# Designing a minibinder against a phage head-tail adaptor

The target was a phage head-tail adaptor.

Target sequence: MPFYKQGITDIPTYNDGKFRLFEICQTKTTNVIDYLKDTGKDIWFEELSISDRLKFEAEDRKKKITYKIRIPQIKEITSLNVVKIGNIYHKVYNTYHFTNKNGYKQTDLTLELYPRARLEEEINDKN

Starting binder sequence: SNLVRFRISVNKSLEEIKKAMKKIIDKIKKKFKKLTLKEIAKLLRKEIKKELKEDGKTKIVVEVRRDPDDPNKVDIEVFLDDGSLLFAWSN

The two are predicted to dock like this:
Amino acid sequence: MPFYKQGITDIPTYNDGKFRLFEICQTKTTNVIDYLKDTGKDIWFEELSISDRLKFEAEDRKKKITYKIRIPQIKEITSLNVVKIGNIYHKVYNTYHFTNKNGYKQTDLTLELYPRARLEEEINDKN
Amino acid sequence: SNLVRFRISVNKSLEEIKKAMKKIIDKIKKKFKKLTLKEIAKLLRKEIKKELKEDGKTKIVVEVRRDPDDPNKVDIEVFLDDGSLLFAWSN
């Protein structure tokens, strides 16, 4: 078996795009409204294939899966997060945290369309 | 390419590394539009050595990226040696 050196060339490269990370927050009023708080973080990702099975399962639940992506592991990302890719907002549908074959920690995110995005700075203008 | 990457070992806690990265970037970010990615990476490495002392216990990887469509957009990411993300910054 050949000898492998773990060096800088073995580190995963995330070059397919980047997203802006948001957090879903709620107003404290009697009419609770969800809004997005910008975390200020851009994260680069690798784009992955979406299986037909995943699409069918999500469509049965009236969810539209938009992307499956791979990023450096970030355990803080949950289904309470939204990511902006280009001009489109996507809610985190599923997370999968794992270690790859070379020992690097990664996270796979499955994303769904989030059409009703309301930003934190828009809340007072609409009420 | 639109990515430059380097590895460095420092003797600081993870929280100290995050604070130092923010401090360093705030100090040098106005120079980024005048510099190549390789020059930004060299400057970052120099400032990290100065602030955090290169001492071998905590291994990090620093990646610097420039948006190919906007030369003023620079992204800096810091990873632990297990590949998990420690710090991210973008202008």

All the structures and binding effects described here came from computation, not from measurement.

## The binder's strands and their arginines

The first mutant combined Arg5Phe, Arg65Leu, Phe79Gln and Ala88Gln. Binder Arg5 had hydrogen-bonded to target Ile8, Pro12 and Thr13, and Arg65 to target Tyr14 and Asn15. Phe79 had rested on target Pro72, while Ala88 grazed target Asp42 and Ile43. What these substitutions did, basically, was reduce predicted binding sharply. No reliable complex emerged, and the loss could not be assigned to any one change.

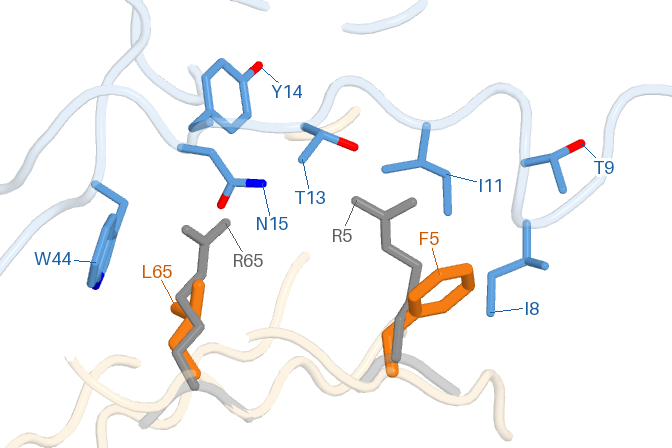
Arg5Phe and Arg65Leu overlaid on the earlier pose, with old side chains gray, new ones orange, and target residues, including Ile11, Asn15 and Trp44, blue. Throughout, dashed lines are the polar contacts of just the one model drawn; a bond that most other predictions lack is treated as absent in the text.

Arg7Met replaced a first-strand arginine that only brushed the target around Ile8, Ile11 and Tyr104. It was predicted to be a roughly neutral change. Met7 found no steady partner and the binder shifted: Arg5 let go of target Ile8 and Thr13, while Leu37 met target Pro2 and Phe3. The gains and losses may have cancelled, and the starting sequence remained the working design.

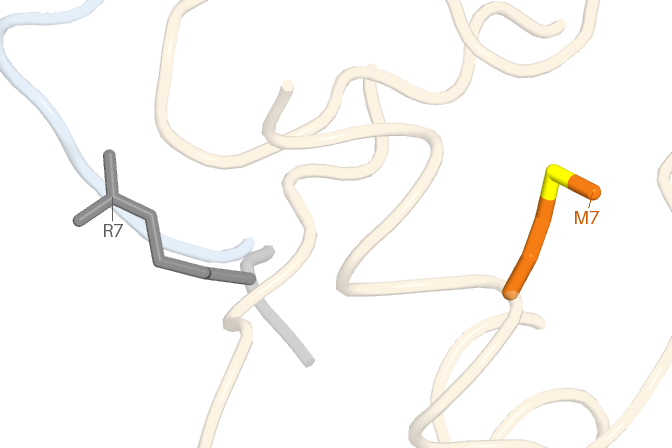
Arg7Met with the old binder overlaid on the new pose, and no target residue near enough to draw.

Arg65Leu was then tried alone, removing the second-strand arginine that lay against target Trp44 and hydrogen-bonded to Asn15 and the Tyr14 backbone. It made predicted binding far weaker, leaving no dependable pose. Leucine has neither arginine's reach nor its side-chain hydrogen-bond donors, which probably mattered here.

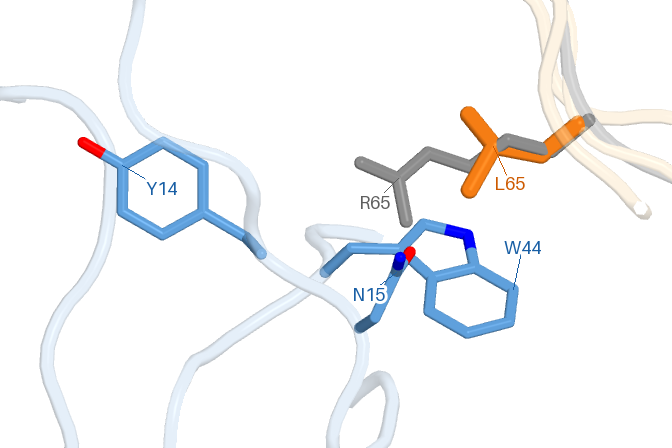
Arg65Leu overlaid on the earlier pose beside target Tyr14, Asn15 and Trp44.

Val61Thr, Arg65Met, Asp67Ala and Leu85Ala came together. Besides Arg65, they replaced a valine touching target Ile11, an aspartate grazing target Lys18 and a leucine against target Pro72 and Ile74. Once they were in the sequence, predicted affinity was much lower, and the binder could not be placed reliably. Methionine cannot reproduce arginine's hydrogen bonds, though reduced hydrophobic contact at 61 and 85 may also have contributed.

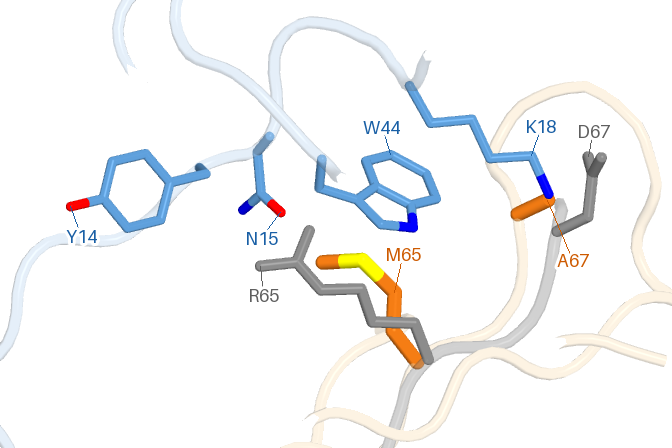
Arg65Met and Asp67Ala overlaid on the earlier pose near target Tyr14, Asn15, Lys18 and Trp44.

## The target strand around Trp44

The next mutant carried Arg7Met, Glu77Met, Phe87Trp and Ala88Ser. Glu77, on the binder's third strand, had hydrogen-bonded to the backbone of target Trp44. Arg7 and Ala88 had made only glancing contacts, and Phe87 no steady ones. The combined effect was to boost predicted binding, and this became the working design.

Met77 settled against target Ile43 and Trp44, Ser88 hydrogen-bonded to the backbone of target Asp42, and Met7 and Trp87 had no lasting partners. The pose shifted much as it had with Arg7Met alone. Hydrophobic packing at 77 and the bond at 88 were plausible contributors, but neither was isolated.

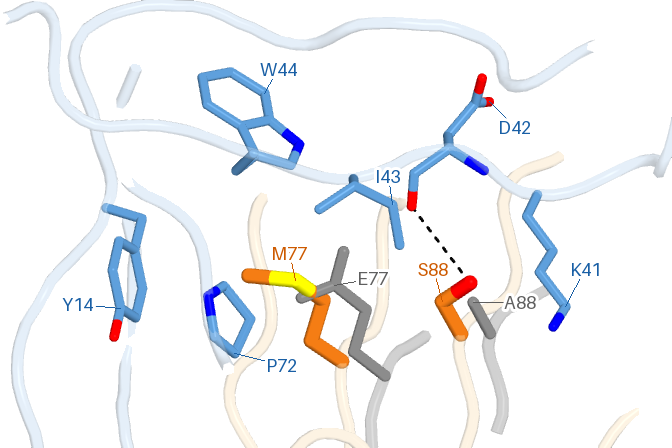
Glu77Met and Ala88Ser beside target Asp42, Ile43 and Trp44.

Met77Phe put an aromatic ring where methionine had touched target Ile43 and Trp44. The prediction was for a worse binder. Phe77 kept the contact with Trp44 but lost Ile43, suggesting that a rigid ring followed this surface less well than a flexible chain.

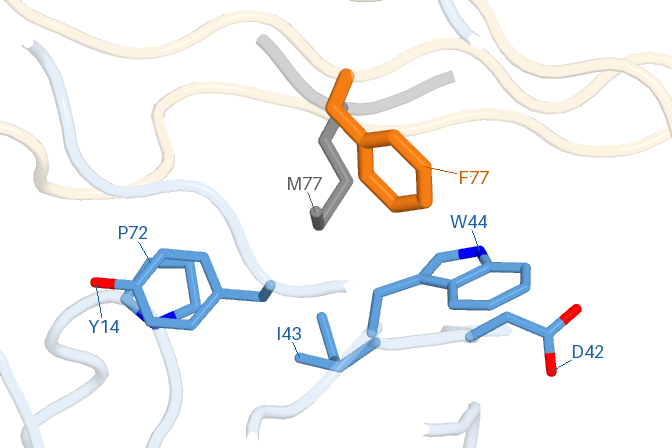
Met77Phe with target Tyr14, Ile43 and Trp44.

Met77Gly removed that same side chain altogether. It made modelled binding far weaker, with no convincing pose. Glycine offers nothing to cover target Ile43 and Trp44 and tends to destabilize strands, and either could explain the loss.

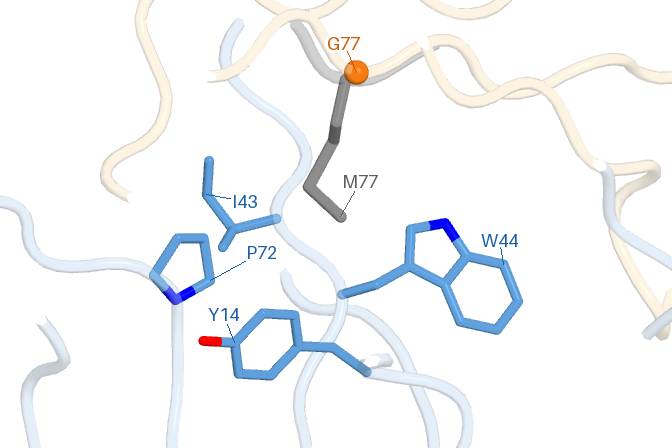
Met77Gly overlaid on the earlier pose near target Ile43 and Trp44.

## The Pro72 patch and the target's N-terminus

Leu85Ile changed the shape of the binder loop residue lying on target Pro72 and Ile74. With it in the sequence, predicted affinity was far lower and the complex became uncertain. The two side chains are equal in size, so branching closer to the backbone probably suited the loop or the patch poorly.

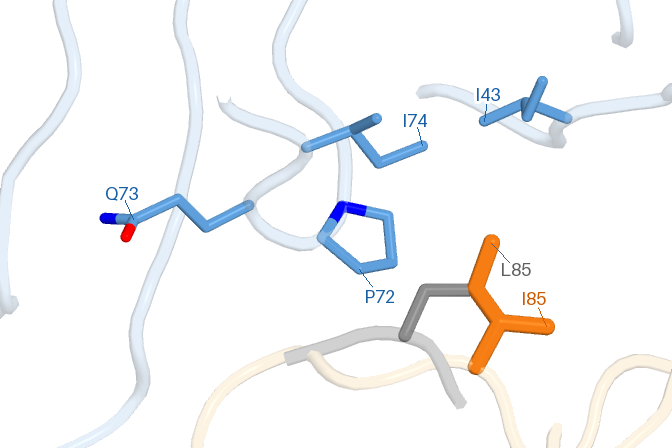
Leu85Ile beside target Ile43, Pro72, Gln73 and Ile74.

Glu63Leu replaced a second-strand glutamate that lay against target Phe3 and formed a salt bridge with target Lys5. What it did was cut predicted binding severely. No trustworthy pose remained, perhaps because leucine could offer packing but no charge to pair with the lysine.

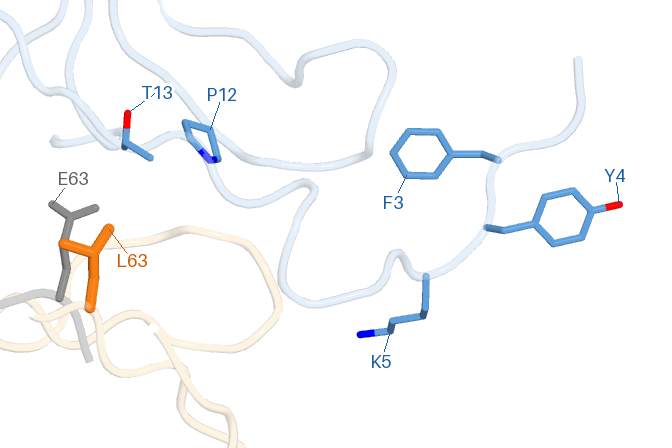
Glu63Leu near target Phe3, Tyr4 and Lys5.

Leu37Val, Lys38Tyr, Arg45Ala and Asp75Ala were tried as a group. The first three sites, on the binder's second helix, had touched target Pro2, Phe3, Tyr4 and Gln6. Asp75 had formed a salt bridge with target Lys18 and a hydrogen bond with target Trp44. This was predicted to be a much worse binder, and it had no settled pose. Losing helix contacts, the salt bridge or both could have been responsible.

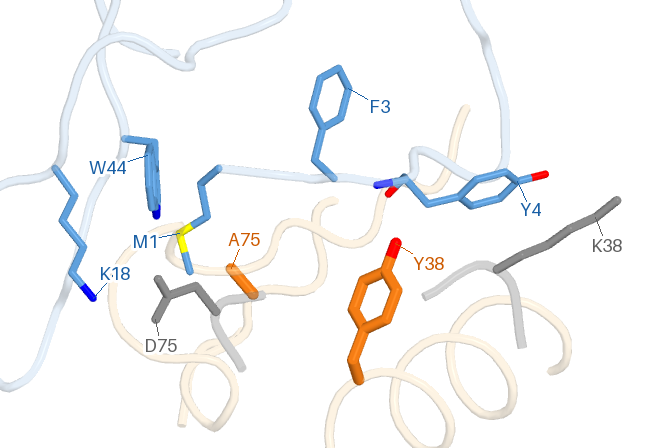
Asp75Ala and Lys38Tyr overlaid on the earlier pose near target Tyr4, Lys18 and Trp44.

Leu85Phe brought an aromatic ring to the loop position over target Pro72 and Ile74. It made predicted binding stronger and was carried forward. Phe85 kept those contacts, reached target Ile43 and formed a backbone-to-backbone hydrogen bond with target Gln73. Phenylalanine, like leucine, branches farther out than isoleucine, and its larger face probably covered more of this hydrophobic patch.

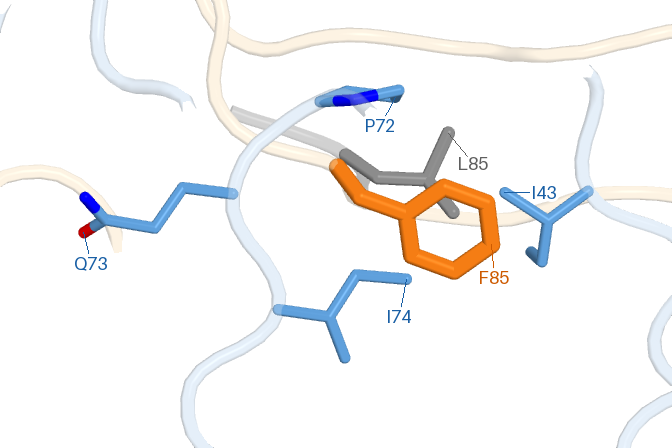
Leu85Phe beside target Ile43, Pro72, Gln73 and Ile74.

## Around target Asp42

Asp75Val removed a third-strand charge with mixed surroundings: the aspartate paired with target Lys18 and contacted Trp44, but also sat near the negative target Asp42. Once valine was in place, predicted affinity was about the same, so Asp75 stayed. Val75 only skimmed the target, but the binder shifted, pairing Asp67 with target Lys18 and bonding Arg5 to the backbone of target Ile11 and Pro12. Those contacts may have compensated.

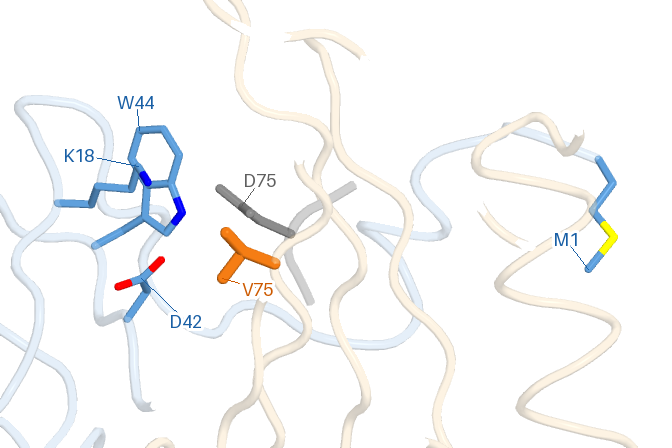
Asp75Val near target Lys18, Asp42 and Trp44.

Ser88Asn enlarged the fourth-strand residue that hydrogen-bonded to the backbone of target Asp42. Its effect was to reduce predicted binding greatly. Asn88 kept that bond and added contact with target Lys41, so the contacts did not explain the drop. The site may simply have preferred a small residue.

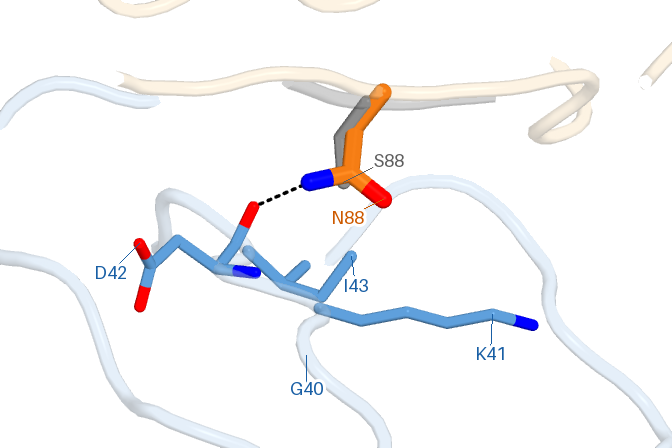
Ser88Asn beside target Lys41, Asp42 and Ile43.

## The binder's second strand and second helix

Another mutant joined Glu63Tyr, Arg65Trp, Asp67Met and Phe79Tyr. Glu63 had touched target Phe3 and Lys5, and Arg65 had added target Met1 and Phe3 to its earlier partners. Asp67 had grazed target Met1, and Phe79 lay on target Pro72. The computed verdict was a far worse binder, without a credible pose. Losing Arg65's hydrogen bonds was one likely cause, and crowding by larger rings was also possible.

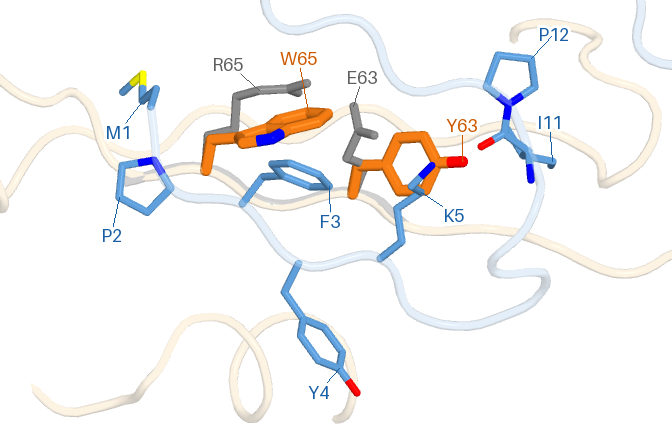
Arg65Trp and Glu63Tyr overlaid on the earlier pose near target Met1, Phe3 and Lys5.

Val62Asp, Glu63Thr, Val64Ser and Asp75Tyr followed. The valines had paired backbone to backbone with target Gln6 and Tyr4, flanking Glu63's contact with Lys5, while Asp75 held target Lys18. The substitutions made predicted binding much weaker, and the pose was unresolved. Aspartate and serine favor strands less than valine does, so the backbone pairing may have suffered along with the salt bridge.

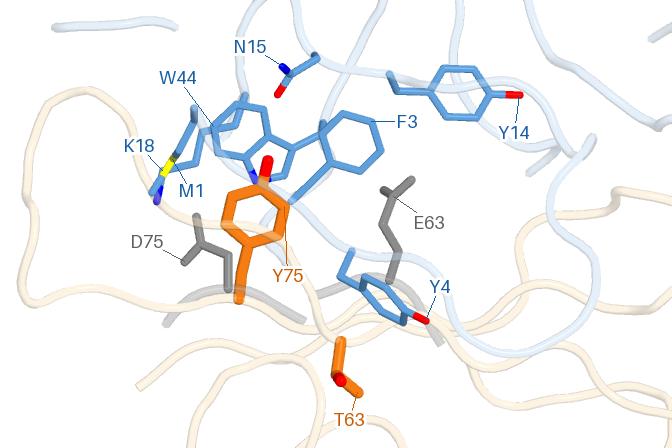
Asp75Tyr and Glu63Thr overlaid on the earlier pose near target Phe3, Lys18 and Trp44.

Leu37Trp enlarged a helix residue that had rested on target Pro2 and Phe3. Once it was in the sequence, predicted affinity was higher, and it joined the working design. Trp37 itself made no steady target contact. Instead the binder moved, giving up some helix contacts with target Tyr4 while Arg5 engaged target Ile11 and Pro12, and binder Lys18 drew away from the like-charged target Lys41. The benefit was probably indirect, arising from the new pose.

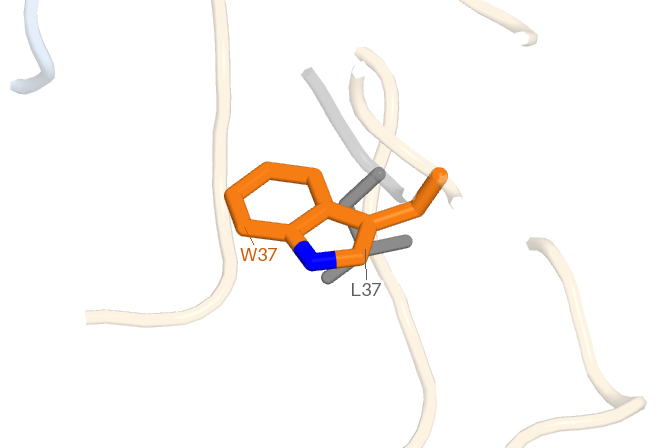
Leu37Trp with the old binder overlaid on the new pose, and no target residue near enough to draw.

## The loop at 85 and the charged contacts

Phe85Tyr added a hydroxyl to the ring that now touched target Lys41, Ile43, Pro72 and Ile74. What it did, basically, was leave predicted binding as it was, and Phe85 stayed. Tyr85 made the same contacts, including the backbone bond to target Gln73, suggesting that the ring mattered and the hydroxyl was merely tolerated.

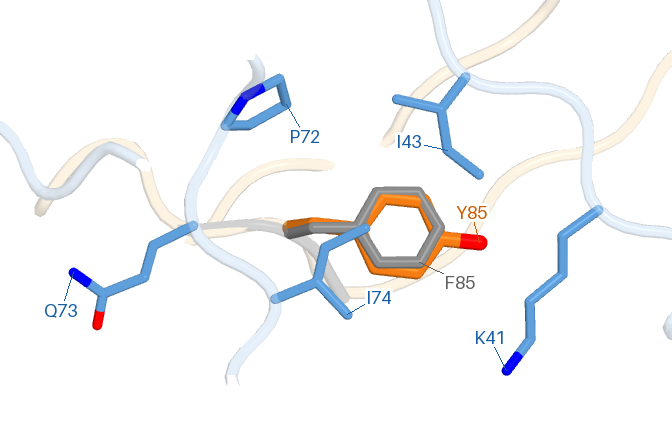
Phe85Tyr among target Lys41, Ile43, Pro72, Gln73 and Ile74.

Asp75Val was tried again, now alongside Trp37, with the aspartate still pairing with target Lys18 and touching Trp44. This time the prediction was for a far worse binder. Val75 lay against Trp44, but no replacement salt bridge appeared, and Arg5's bonds to target Ile11 and Pro12 were already present. The compensation inferred earlier was apparently unavailable in this background.

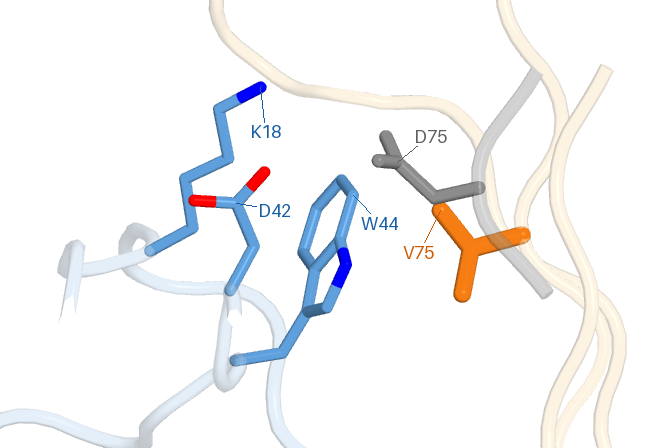
Asp75Val beside target Lys18, Asp42 and Trp44.

Arg5Phe, Met7Arg, Lys42Gln and Arg65Val changed both arginines that bonded to the target loop spanning Ile11 to Asn15, plus a methionine grazing target Thr9 and a helix lysine on target Phe3. They made predicted binding far weaker. Phe5 touched target Tyr4, Lys5, Ile11 and Thr13, Arg7 bonded to target Tyr104, and Gln42 and Val65 kept contact with target Phe3 and Trp44 respectively. The new contacts seemingly could not repay the lost arginine hydrogen bonds, although no substitution was isolated.

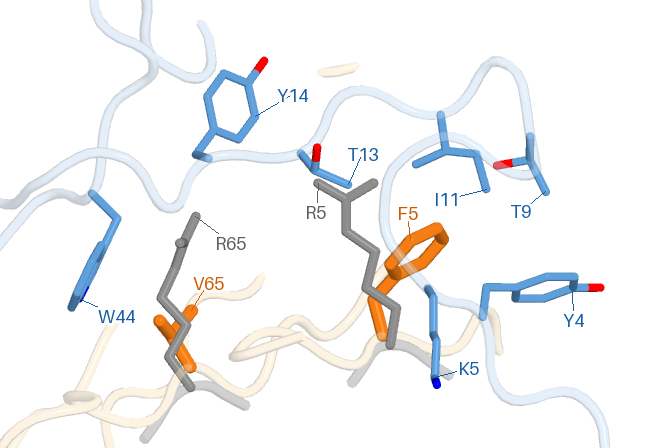
Arg5Phe and Arg65Val near target Tyr4, Ile11, Thr13, Tyr14 and Trp44.

## What the target wanted from a binder

The best design overall was the one reached with Leu37Trp, which also carried Arg7Met, Glu77Met, Leu85Phe, Phe87Trp and Ala88Ser. It was predicted to bind far better than the start, with a confidently modelled interface.

Final sequence: SNLVRFMISVNKSLEEIKKAMKKIIDKIKKKFKKLTWKEIAKLLRKEIKKELKEDGKTKIVVEVRRDPDDPNKVDIMVFLDDGSFLWSWSN

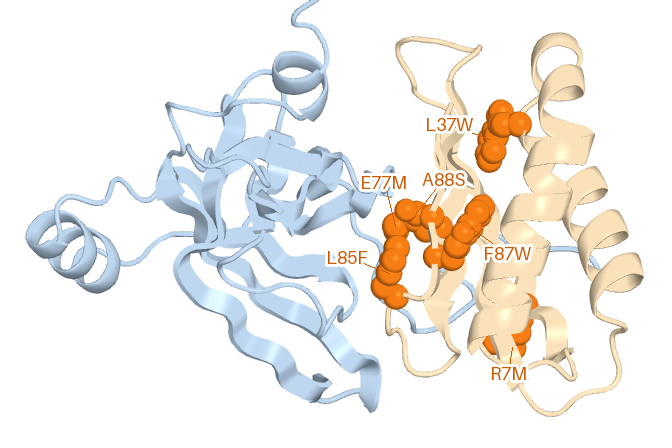
The whole final complex, with the target pale blue, the binder pale orange and side chains that differ from the start as orange spheres.

The predictions favored well-shaped hydrophobic side chains over target Ile43, Trp44, Pro72 and Ile74: a flexible methionine at binder position 77 and phenylalanine or tyrosine at 85, with Phe79 retained on Pro72. Around these they favored polar anchors, namely Arg65 bonding to target Tyr14 and Asn15, Asp75 pairing with target Lys18, and a small serine at 88 against the target Asp42 backbone. Arg5 held the target backbone at Ile11 and Pro12 but was never changed alone, and tryptophan at 37 seemed to help through the pose.

The predictions argued against leucine at 65, glycine or phenylalanine at 77, isoleucine at 85 and asparagine at 88. Trading a salt bridge for a hydrophobic side chain, as at 63 or 75, was also costly in the models, except when another binder residue took over the pairing.